# An antibody Fv against bacterial translational initiation factor 1

A histidine on a loop, the only one in the sequence, was the most distinctive residue of this site on bacterial translational initiation factor 1. The structures described here were models, and computation, not experiment, decided whether a mutation strengthened, weakened or maintained binding.

Target: MEIFGGIVERGEVSQVHQDGYIISSLDRNGIITRPIKPVGTESYKAGDRVYYFIFNDGTGRIICGM

Starting Fv: VH: EVQLQQSGAELVRAGSSVKMSCKASGYTFTDNYMNWVKQRPGQGLEWIGYINPDNDQTKYNEKFKGKTTLTVDKSSSTAYMQLRSLTSEDSAVYFCARLPDYSSEDYEGYWGQGTTLTVSS VL: DIQMTQTTSSLSASLGDRVTISCRASQDIYNFLNWYQQKPDGTVKLLIYYSSKLQSGVPSRFSGSGSGTDYSLTISNLEQEDIATYFCQQSVVAPYTFGGGTKLEIK

Structure prediction before any mutation:
């Protein structure tokens, strides 16, 4: 199964990192992202739920809070 | 100075429940998550869960869901942990801890002195 | 869940020695690694957070290093008060798991 353009998922902010946020996927068990940044200017904290996207190369962005 | 003062040792019967406390002082209680950790002899440390005192949001280690309820009382700056349906496996020292929280730029950690729970059959 | 492994469960060293305690994570934890000291009386305190940053009040003879999955705590110039068990903990994703601990004794 191949993903074209990446996937959009529900996630939870797992940790605030200097290079962005580490997101734990709520849709794929056991998956966390590398640090990713929001598309907007909103700040998040651990436990916040978000919509985010991730491409196959691990790059991605947080879209917005849920 | 930050202090987390835990309630005293408990001796309880199997099958019952217990509720222990952790009183915070020296910081704004609602600014930091309160974590709970279990230590059995020979079993190491296990993270139980946290509660955000500001909004009562909780996160539990799946292993402790159904066993554990975390609550807070903001007016007394006190966190509580209730354990139910006690068995000998619950005999342990339980710690409350404020752990580093990078979302609030708070990088300090503090631990309570621990509450020893002994469950008798 | 992320497993944290401290392969050395106990070690013995002399006053003034330099020791290194290792901790390995089952996957990348992006430097979200804490080190704790538990004294024989059971009290626990944070030594190092974010892999290498010293908690306020901790002597500079303690240092942390590592990245990815491999992390270390180094204690230089061992003192009698350093008798303790040392635990690592990942804080990247819940459940925030601990290593099994390394007990340090001074001979």
């Amino acid at each position: 199964m191949e993903i074209f353009g990446g996937i959009v998922e529900r996630g939870e902010v797992s940790q605030v990192h200097q290079d962005g946020y580490i997101i734990s996927s709520l849709d794929r068990n056991g998956i966390i992202t590398r640090p990713i940044k929001p598309v907007g200017t909103e700040s998040y904290k651990a436990g916040d739920r978000v919509y985010y996207f991730i491409f196959n190369d691990g790059t991605g962005r947080i879209i917005c809070g849920m | 100075e930050v202090q987390l003062q835990q309630s005293g040792a408990e001796l309880v019967r199997a099958g019952s429940s217990v509720k222990m406390s952790c009183k915070a002082s020296g910081y704004t209680f609602t600014d930091n998550y309160m974590n709970w950790v279990k230590q059995r002899p020979g079993q190491g440390l296990e993270w139980i869960g946290y509660i955000n005192p500001d909004n009562d949001q909780t996160k539990y280690n799946e292993k402790f869901k159904g066993k554990t309820t975390l609550t807070v009382d903001k007016s007394s700056s006190t966190a509580y942990m209730q354990l139910r349906s006690l068995t000998s496996e619950d005999s342990a020292v339980y710690f409350c801890a404020r752990l580093p929280d990078y979302s609030s730029e708070d990088y300090e950690g503090y631990w309570g002195q621990g509450t020893t729970l002994t469950v008798s059959s | 869940d992320i497993q944290m492994t401290q392969t050395t469960s106990s070690l013995s060293a002399s006053l003034g020695d330099r020791v290194t305690i290792s901790c390995r994570a089952s996957q990348d934890i992006y430097n979200f690694l804490n080190w704790y000291q538990q004294k024989p009386d059971g009290t626990v305190k944070l030594l190092i957070y974010y892999s290498s940053k010293l908690q306020s009040g901790v002597p500079s003879r303690f240092s942390g290093s590592g990245s990815g999955t491999d992390y270390s705590l180094t204690i230089s110039n061992l003192e009698q008060e350093d008798i303790a068990t040392y635990f690592c903990q990942q804080s990247v994703v819940a459940p925030y798991t601990f290593g099994g601990g390394t007990k340090l004794e001074i001979k």

Numbering is sequential along each chain. H: and L: mark the heavy and light chains, and residues without a prefix, such as the histidine His17, belong to the target. Each step was built on and compared with the reference, the best design up to that point.

## The flanks of the site

Step 1 made H:Y33D/L:Y30T. H:Tyr33 had hydrogen-bonded to the Ala46 backbone, and L:Tyr30 had rested against Ile22, Arg34 and Pro35. The variant was predicted to bind far worse and had no reliable pose. The short replacements probably could not reach as far as the rings, though either might have been responsible.

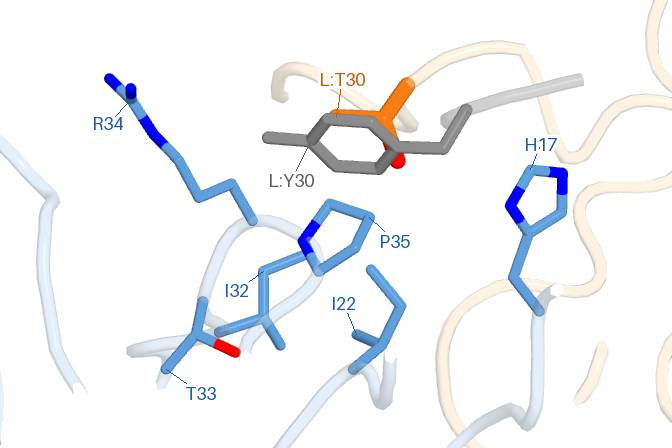
L:Y30T near Ile22, Arg34 and Pro35, with the old side chain gray, the new one orange and target residues blue. In every panel, a dashed line is a polar contact in that particular model; the text follows the consensus of the predictions, so the two can differ.

In step 2, H:Y50F/H:K59Y changed a tyrosine that grazed Gly47 and a lysine that formed a salt bridge with Glu12. The modelled interaction got much weaker, with no convincing placement of the Fv. Tyrosine cannot supply a positive charge, making the salt bridge the likelier loss.

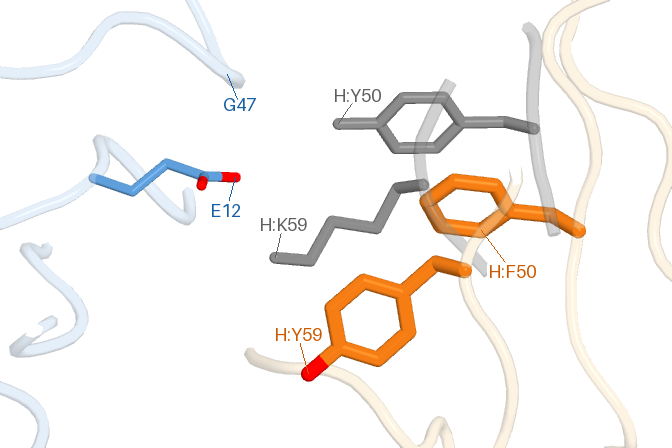
H:Y50F and H:K59Y with Glu12 and Gly47.

## The loops over Ser14 to His17

Step 3 introduced H:Y102N/L:V92Q. H:Tyr102 had packed on Gln15 and Val16, while L:Val92 lay against Ile22 and Ile32 and bonded to Ser14 through its backbone. The pair was computed to be highly unfavorable, and the pose became uncertain. A polar amide beside the isoleucines was a plausible cause.

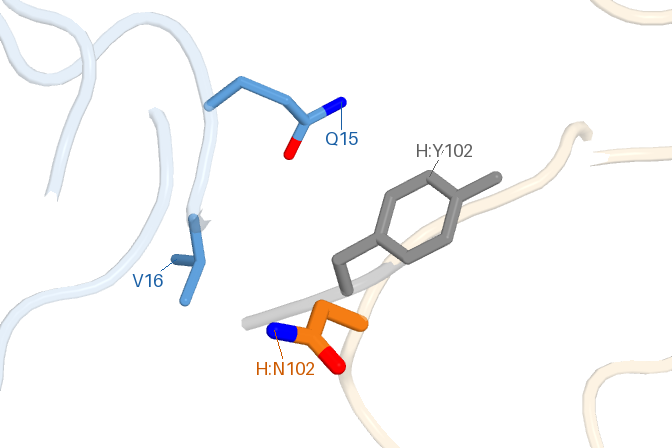
H:Y102N near Gln15 and Val16, with the variant laid onto the earlier pose.

H:S103T/L:F32Y, in step 4, altered a serine touching Val16 and Lys45 and a phenylalanine touching Gln15, His17 and Ile22. Predicted binding stayed about the same, so the reference stood. L:Tyr32 kept the packing and added a hydrogen bond to His17, but H:Thr103 held only Val16. Heavy-chain bonds to Ala46 and Gly47 and packing on Gln15 disappeared, perhaps cancelling the gain.

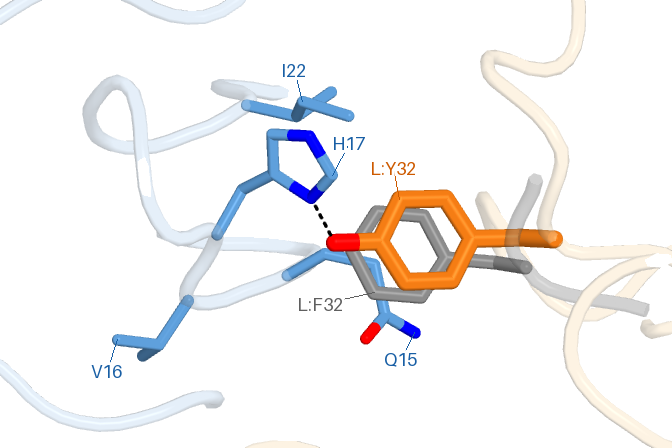
L:F32Y with Gln15, Val16, His17 and Ile22.

Step 5, H:Y102P/L:Y30F, returned to the tyrosines over Gln15 and Val16 and over Ile22, Arg34 and Pro35. The result was computed to be roughly neutral and was not kept. L:Phe30 retained its predecessor's partners, H:Pro102 touched only Gln15, and L:Tyr50 stopped packing on His17. Apparently H:102 did not need an aromatic ring, nor L:30 a hydroxyl, in this setting.

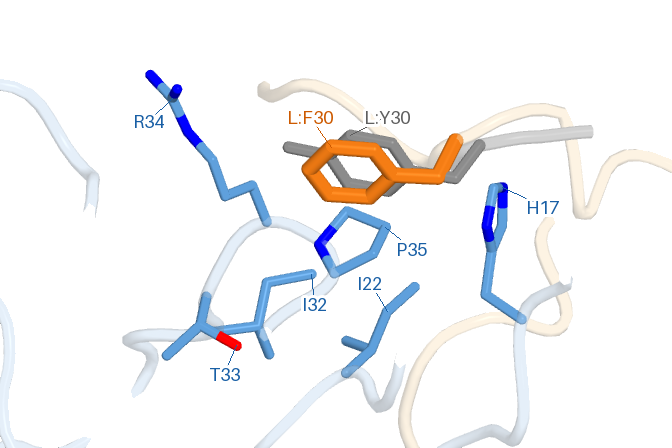
L:Y30F with Ile22, Arg34 and Pro35.

With H:S103F/L:V92L, step 6 enlarged the serine beside Val16 and Lys45 and the valine against Ile22 and Ile32. This was predicted to impair binding severely, and no trustworthy pose emerged. Leucine preserved the hydrophobic character, so crowding at one or both positions seemed likely.

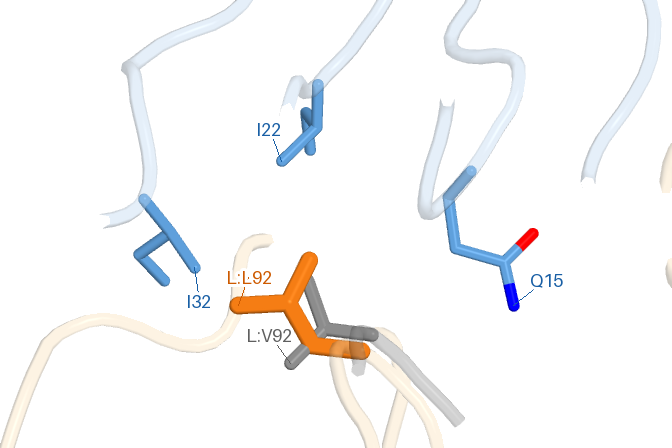
L:V92L near Gln15, Ile22 and Ile32.

Step 7, L:S91A/L:V92N, changed neighbors whose backbones bonded to Gln15 and Ser14 respectively, the valine also meeting the isoleucines. The design was predicted to bind much worse and could not be placed with confidence. All three replacements of L:Val92 had now accompanied large losses, suggesting a need for its compact, branched shape, although none was tested alone.

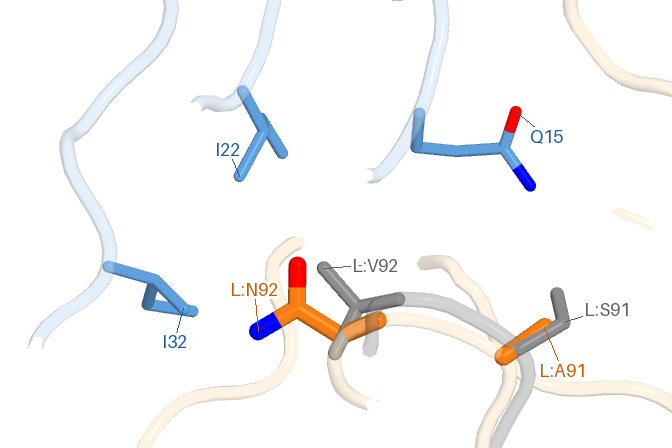
L:V92N and L:S91A near Gln15, Ile22 and Ile32, with the variant laid onto the earlier pose.

In step 8 came L:Y50Q/L:V93L. L:Tyr50 had both packed on and hydrogen-bonded to His17, and L:Val93 had touched Ser14 and Ile32. The modelled interaction was essentially unchanged, and the reference remained. L:Gln50 made no lasting contact and H:Gln57 lost its bond to Gly47, while L:Leu93 met Gly30 and Ile32 and L:Tyr30 also reached Ile32. The added packing may have offset the losses.

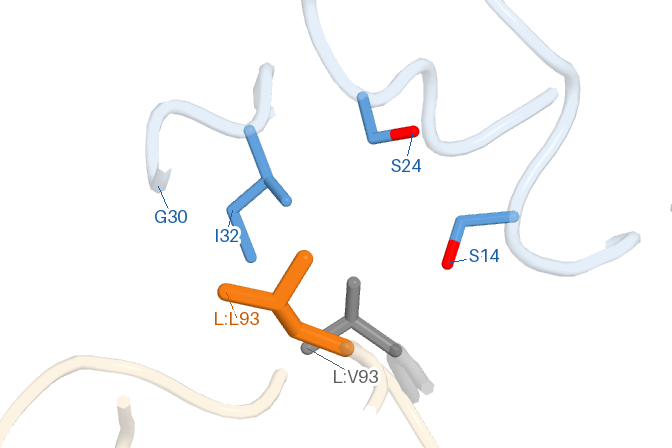
L:V93L with Ser14, Ser24, Gly30 and Ile32.

Step 9 tried H:Y102F/L:S91R, at the ring over Gln15 and Val16 and the serine whose backbone bonded to Gln15. It was predicted to leave binding much as it was, and was set aside. H:Phe102 only brushed its partners, and the H:Gln57 bond to Gly47 was lost. L:Arg91 kept the bond to Gln15, presumably because it came from the main chain.

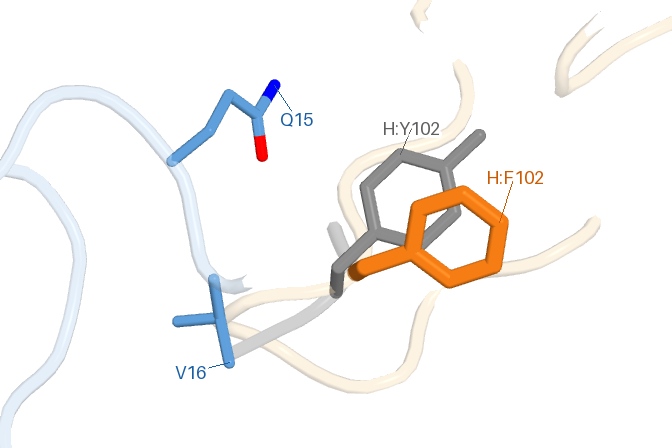
H:Y102F with Gln15 and Val16.

## Around His17 and Ile32

Step 10 combined L:Q27Y/L:F32M. L:Gln27 had scarcely reached Ile32, and L:Phe32 had covered Gln15, His17 and Ile22. The variant was predicted to bind better and became the reference. L:Tyr27 packed on Ile32, and L:Met32 kept Gln15 and His17 but not Ile22. H:Tyr102 left Gln15, while new hydrogen bonds joined the L:Tyr30 backbone to His17 and L:Tyr96 to the Ser14 backbone. Flexible methionine may have let the light chain settle more closely, but neither mutation was isolated.

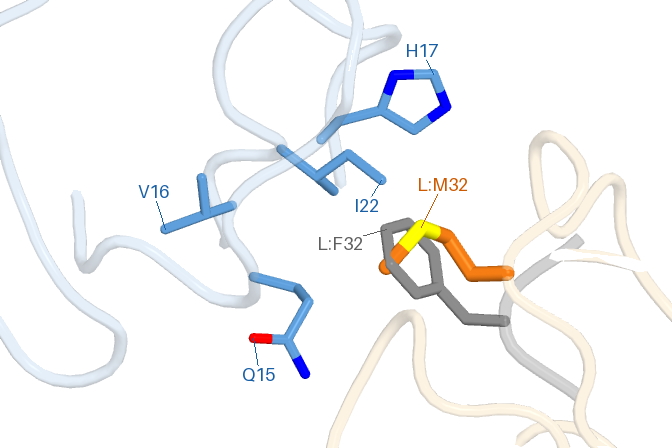
L:F32M with Gln15, Val16, His17 and Ile22.

Step 11 applied H:Y33K/L:Y50F. H:Tyr33 had packed on Ala46 and bonded to its backbone, and L:Tyr50 had bonded to His17 and packed on it and Gln18. The change was computed to be strongly unfavorable. H:Lys33 found no stable partner, L:Phe50 kept only its packing on His17, and H:Gln57 and H:Tyr102 left Gly47 and Val16. New contacts from H:Ser103 to Gln15 and from L:Tyr27 to the Ile32 backbone did not compensate. Since L:Tyr50 had been replaceable in step 8, suspicion fell mainly on H:33.

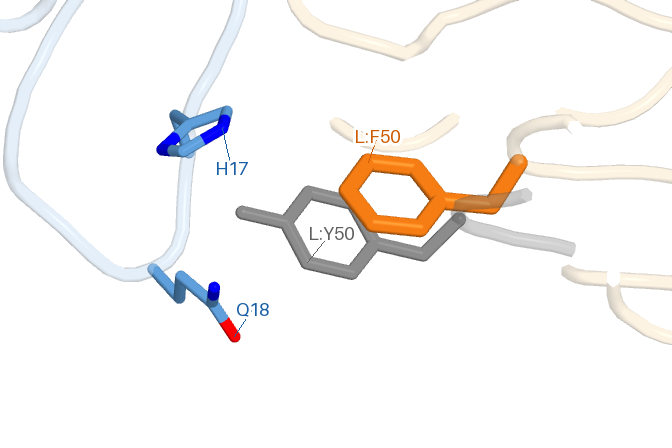
L:Y50F with His17 and Gln18.

H:S103G/L:Y27E followed in step 12, replacing the serine on Val16 and the tyrosine on Ile32. The modelled interaction became far weaker, leaving no dependable pose. Glycine may have loosened CDR-H3, or a charge may have been unwelcome beside Ile32.

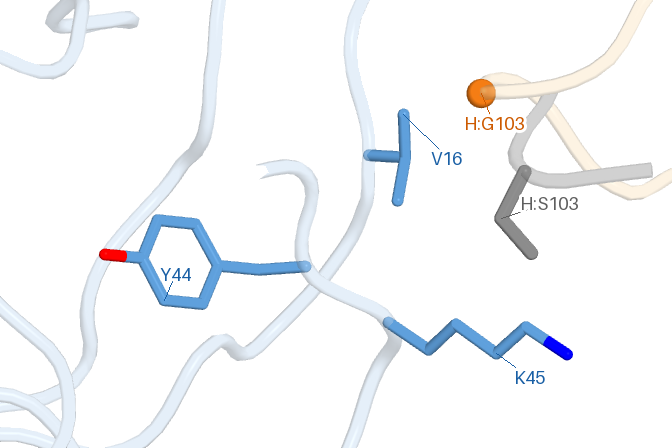
H:S103G near Val16, Tyr44 and Lys45, with the variant laid onto the earlier pose.

Step 13, H:K59N/L:Y27W, exchanged the lysine paired with Glu12 and the tyrosine on Ile32. It was predicted to impair binding greatly, and the pose was unresolved. As in step 2, the charge facing Glu12 was gone, although tryptophan's bulk could also have mattered.

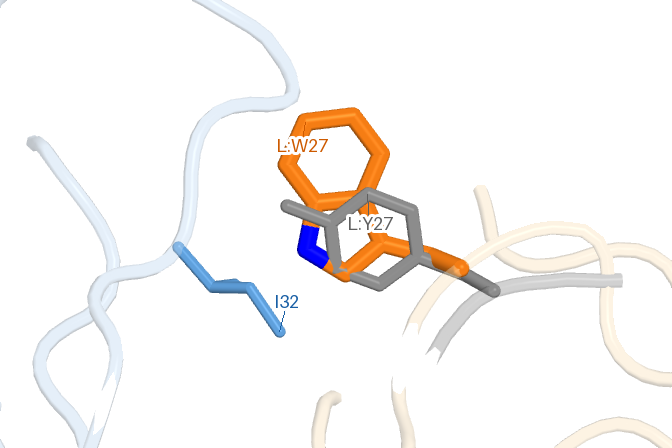
L:Y27W beside Ile32.

## CDR-L3 and its neighbors

In step 14, L:K53E/L:Y96V altered a lysine at the fringe of Gln18 and the tyrosine bonded to the Ser14 backbone. This design was predicted to bind far worse and lacked a credible pose. Valine could not make that bond, and the charge reversal offered a second possible explanation.

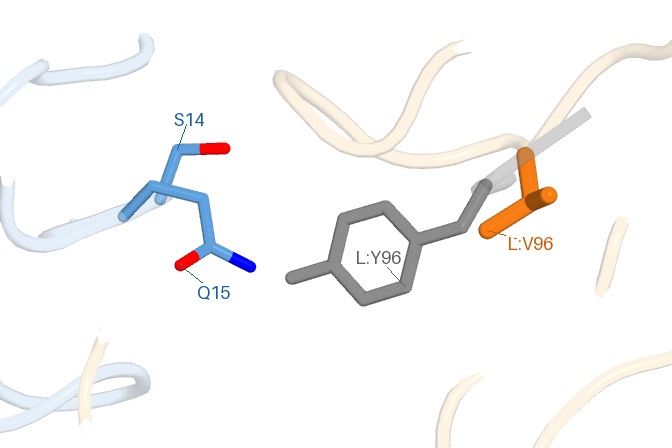
L:Y96V near Ser14 and Gln15.

Step 15 made L:Y27Q/L:V93L, at positions that both packed on Ile32. The pair was predicted to improve binding and became the new reference. The restored L:Gln27 only skimmed Ile32, while L:Leu93 packed on it. Leucine's longer reach may have suited this patch, but the contacts did not clearly explain the gain. The tyrosine from step 10 was evidently dispensable here.

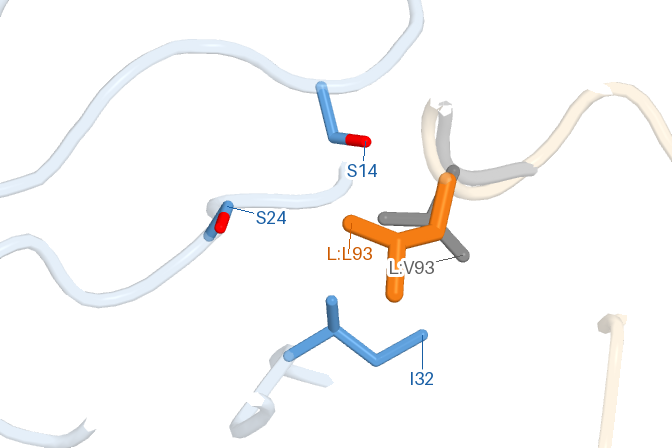
L:V93L with Ser14, Ser24 and Ile32.

Step 16 tested H:S103N/L:Y30F. H:Ser103 had touched Val16 and Lys45, and L:Tyr30 had lain on Ile22, Thr33, Arg34 and Pro35, its backbone bonded to His17. The modelled interaction weakened sharply. H:Asn103 shifted to Gln15 and Ala46 and bonded to the Val16 backbone. L:Phe30 kept its packing and added Ile32, but lost the His17 bond. Because L:Y30F had been tolerated in step 5, asparagine was the likelier cause, though the background had since changed.

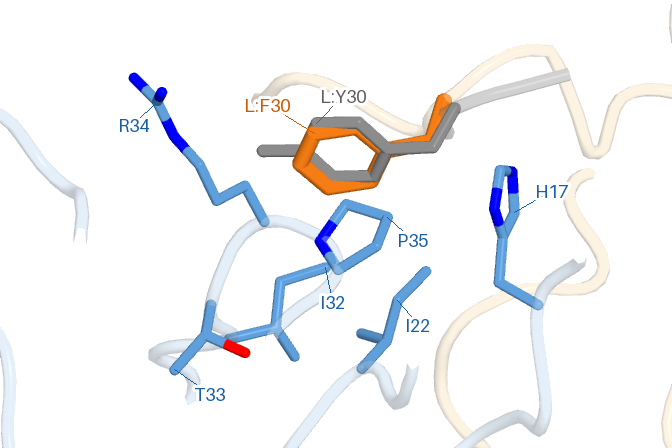
L:Y30F with His17, Ile22, Ile32, Thr33, Arg34 and Pro35.

Step 17, H:D101H/L:Y96L, replaced an aspartate in marginal contact with Gln15 and the tyrosine bonded to the Ser14 backbone. It was computed to be very unfavorable. H:His101 packed on Val16 and H:Tyr102 regained Gln15, but L:Leu96 had no persistent contact. Together with step 14, this suggested that the tyrosine's bond mattered.

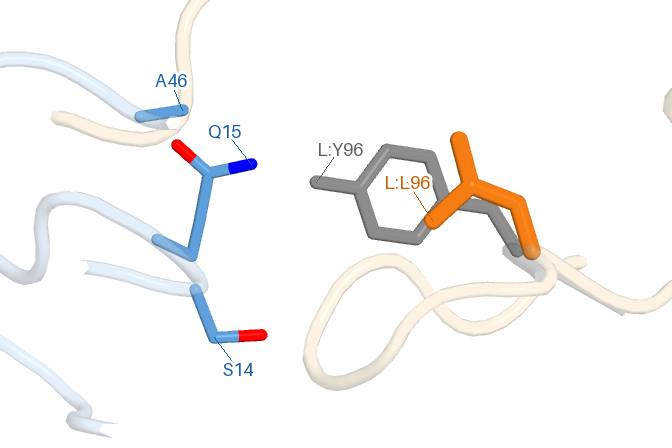
L:Y96L with Ser14, Gln15 and Ala46.

## What the target wanted from a binder

The best design came from step 15 and differed from the start only by L:F32M/L:V93L. It was predicted to bind far better than the starting Fv, with moderate confidence in its modelled interface.

Final Fv: VH: EVQLQQSGAELVRAGSSVKMSCKASGYTFTDNYMNWVKQRPGQGLEWIGYINPDNDQTKYNEKFKGKTTLTVDKSSSTAYMQLRSLTSEDSAVYFCARLPDYSSEDYEGYWGQGTTLTVSS VL: DIQMTQTTSSLSASLGDRVTISCRASQDIYNMLNWYQQKPDGTVKLLIYYSSKLQSGVPSRFSGSGSGTDYSLTISNLEQEDIATYFCQQSVLAPYTFGGGTKLEIK

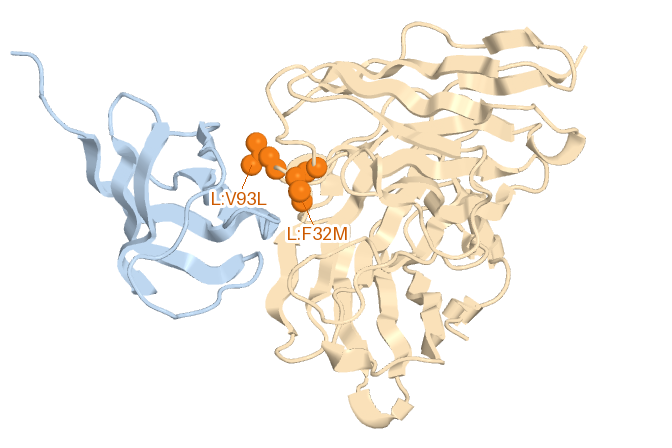
The whole final complex, with the target pale blue, the binder pale orange and side chains that differ from the start as orange spheres.

Because mutations came in pairs, preferences at single positions remained inferences. Along Ser14 to His17, the predictions favored hydrogen bonds from the backbones of L:30, L:91 and L:92, a tyrosine at L:96 to reach the Ser14 backbone, and flexible methionine at L:32. Over Ile22, Ile32 and Pro35 they favored nonpolar surface of the right size: an aromatic ring at L:30, compact valine at L:92 and leucine at L:93.

On the heavy chain, they favored tyrosine at H:33 against Ala46, a positive lysine at H:59 opposite Glu12, and a small hydroxyl side chain at H:103 beside Val16. H:102, L:50 and the side chain of L:91 tolerated some substitutions.

The predictions argued against removing the charge at H:59, putting a charged residue at H:33 or an aliphatic one at L:96, enlarging L:92 or making it polar, and straying from serine or threonine at H:103. New contacts alone were a poor guide, since several variants gained them and were still predicted to bind far worse.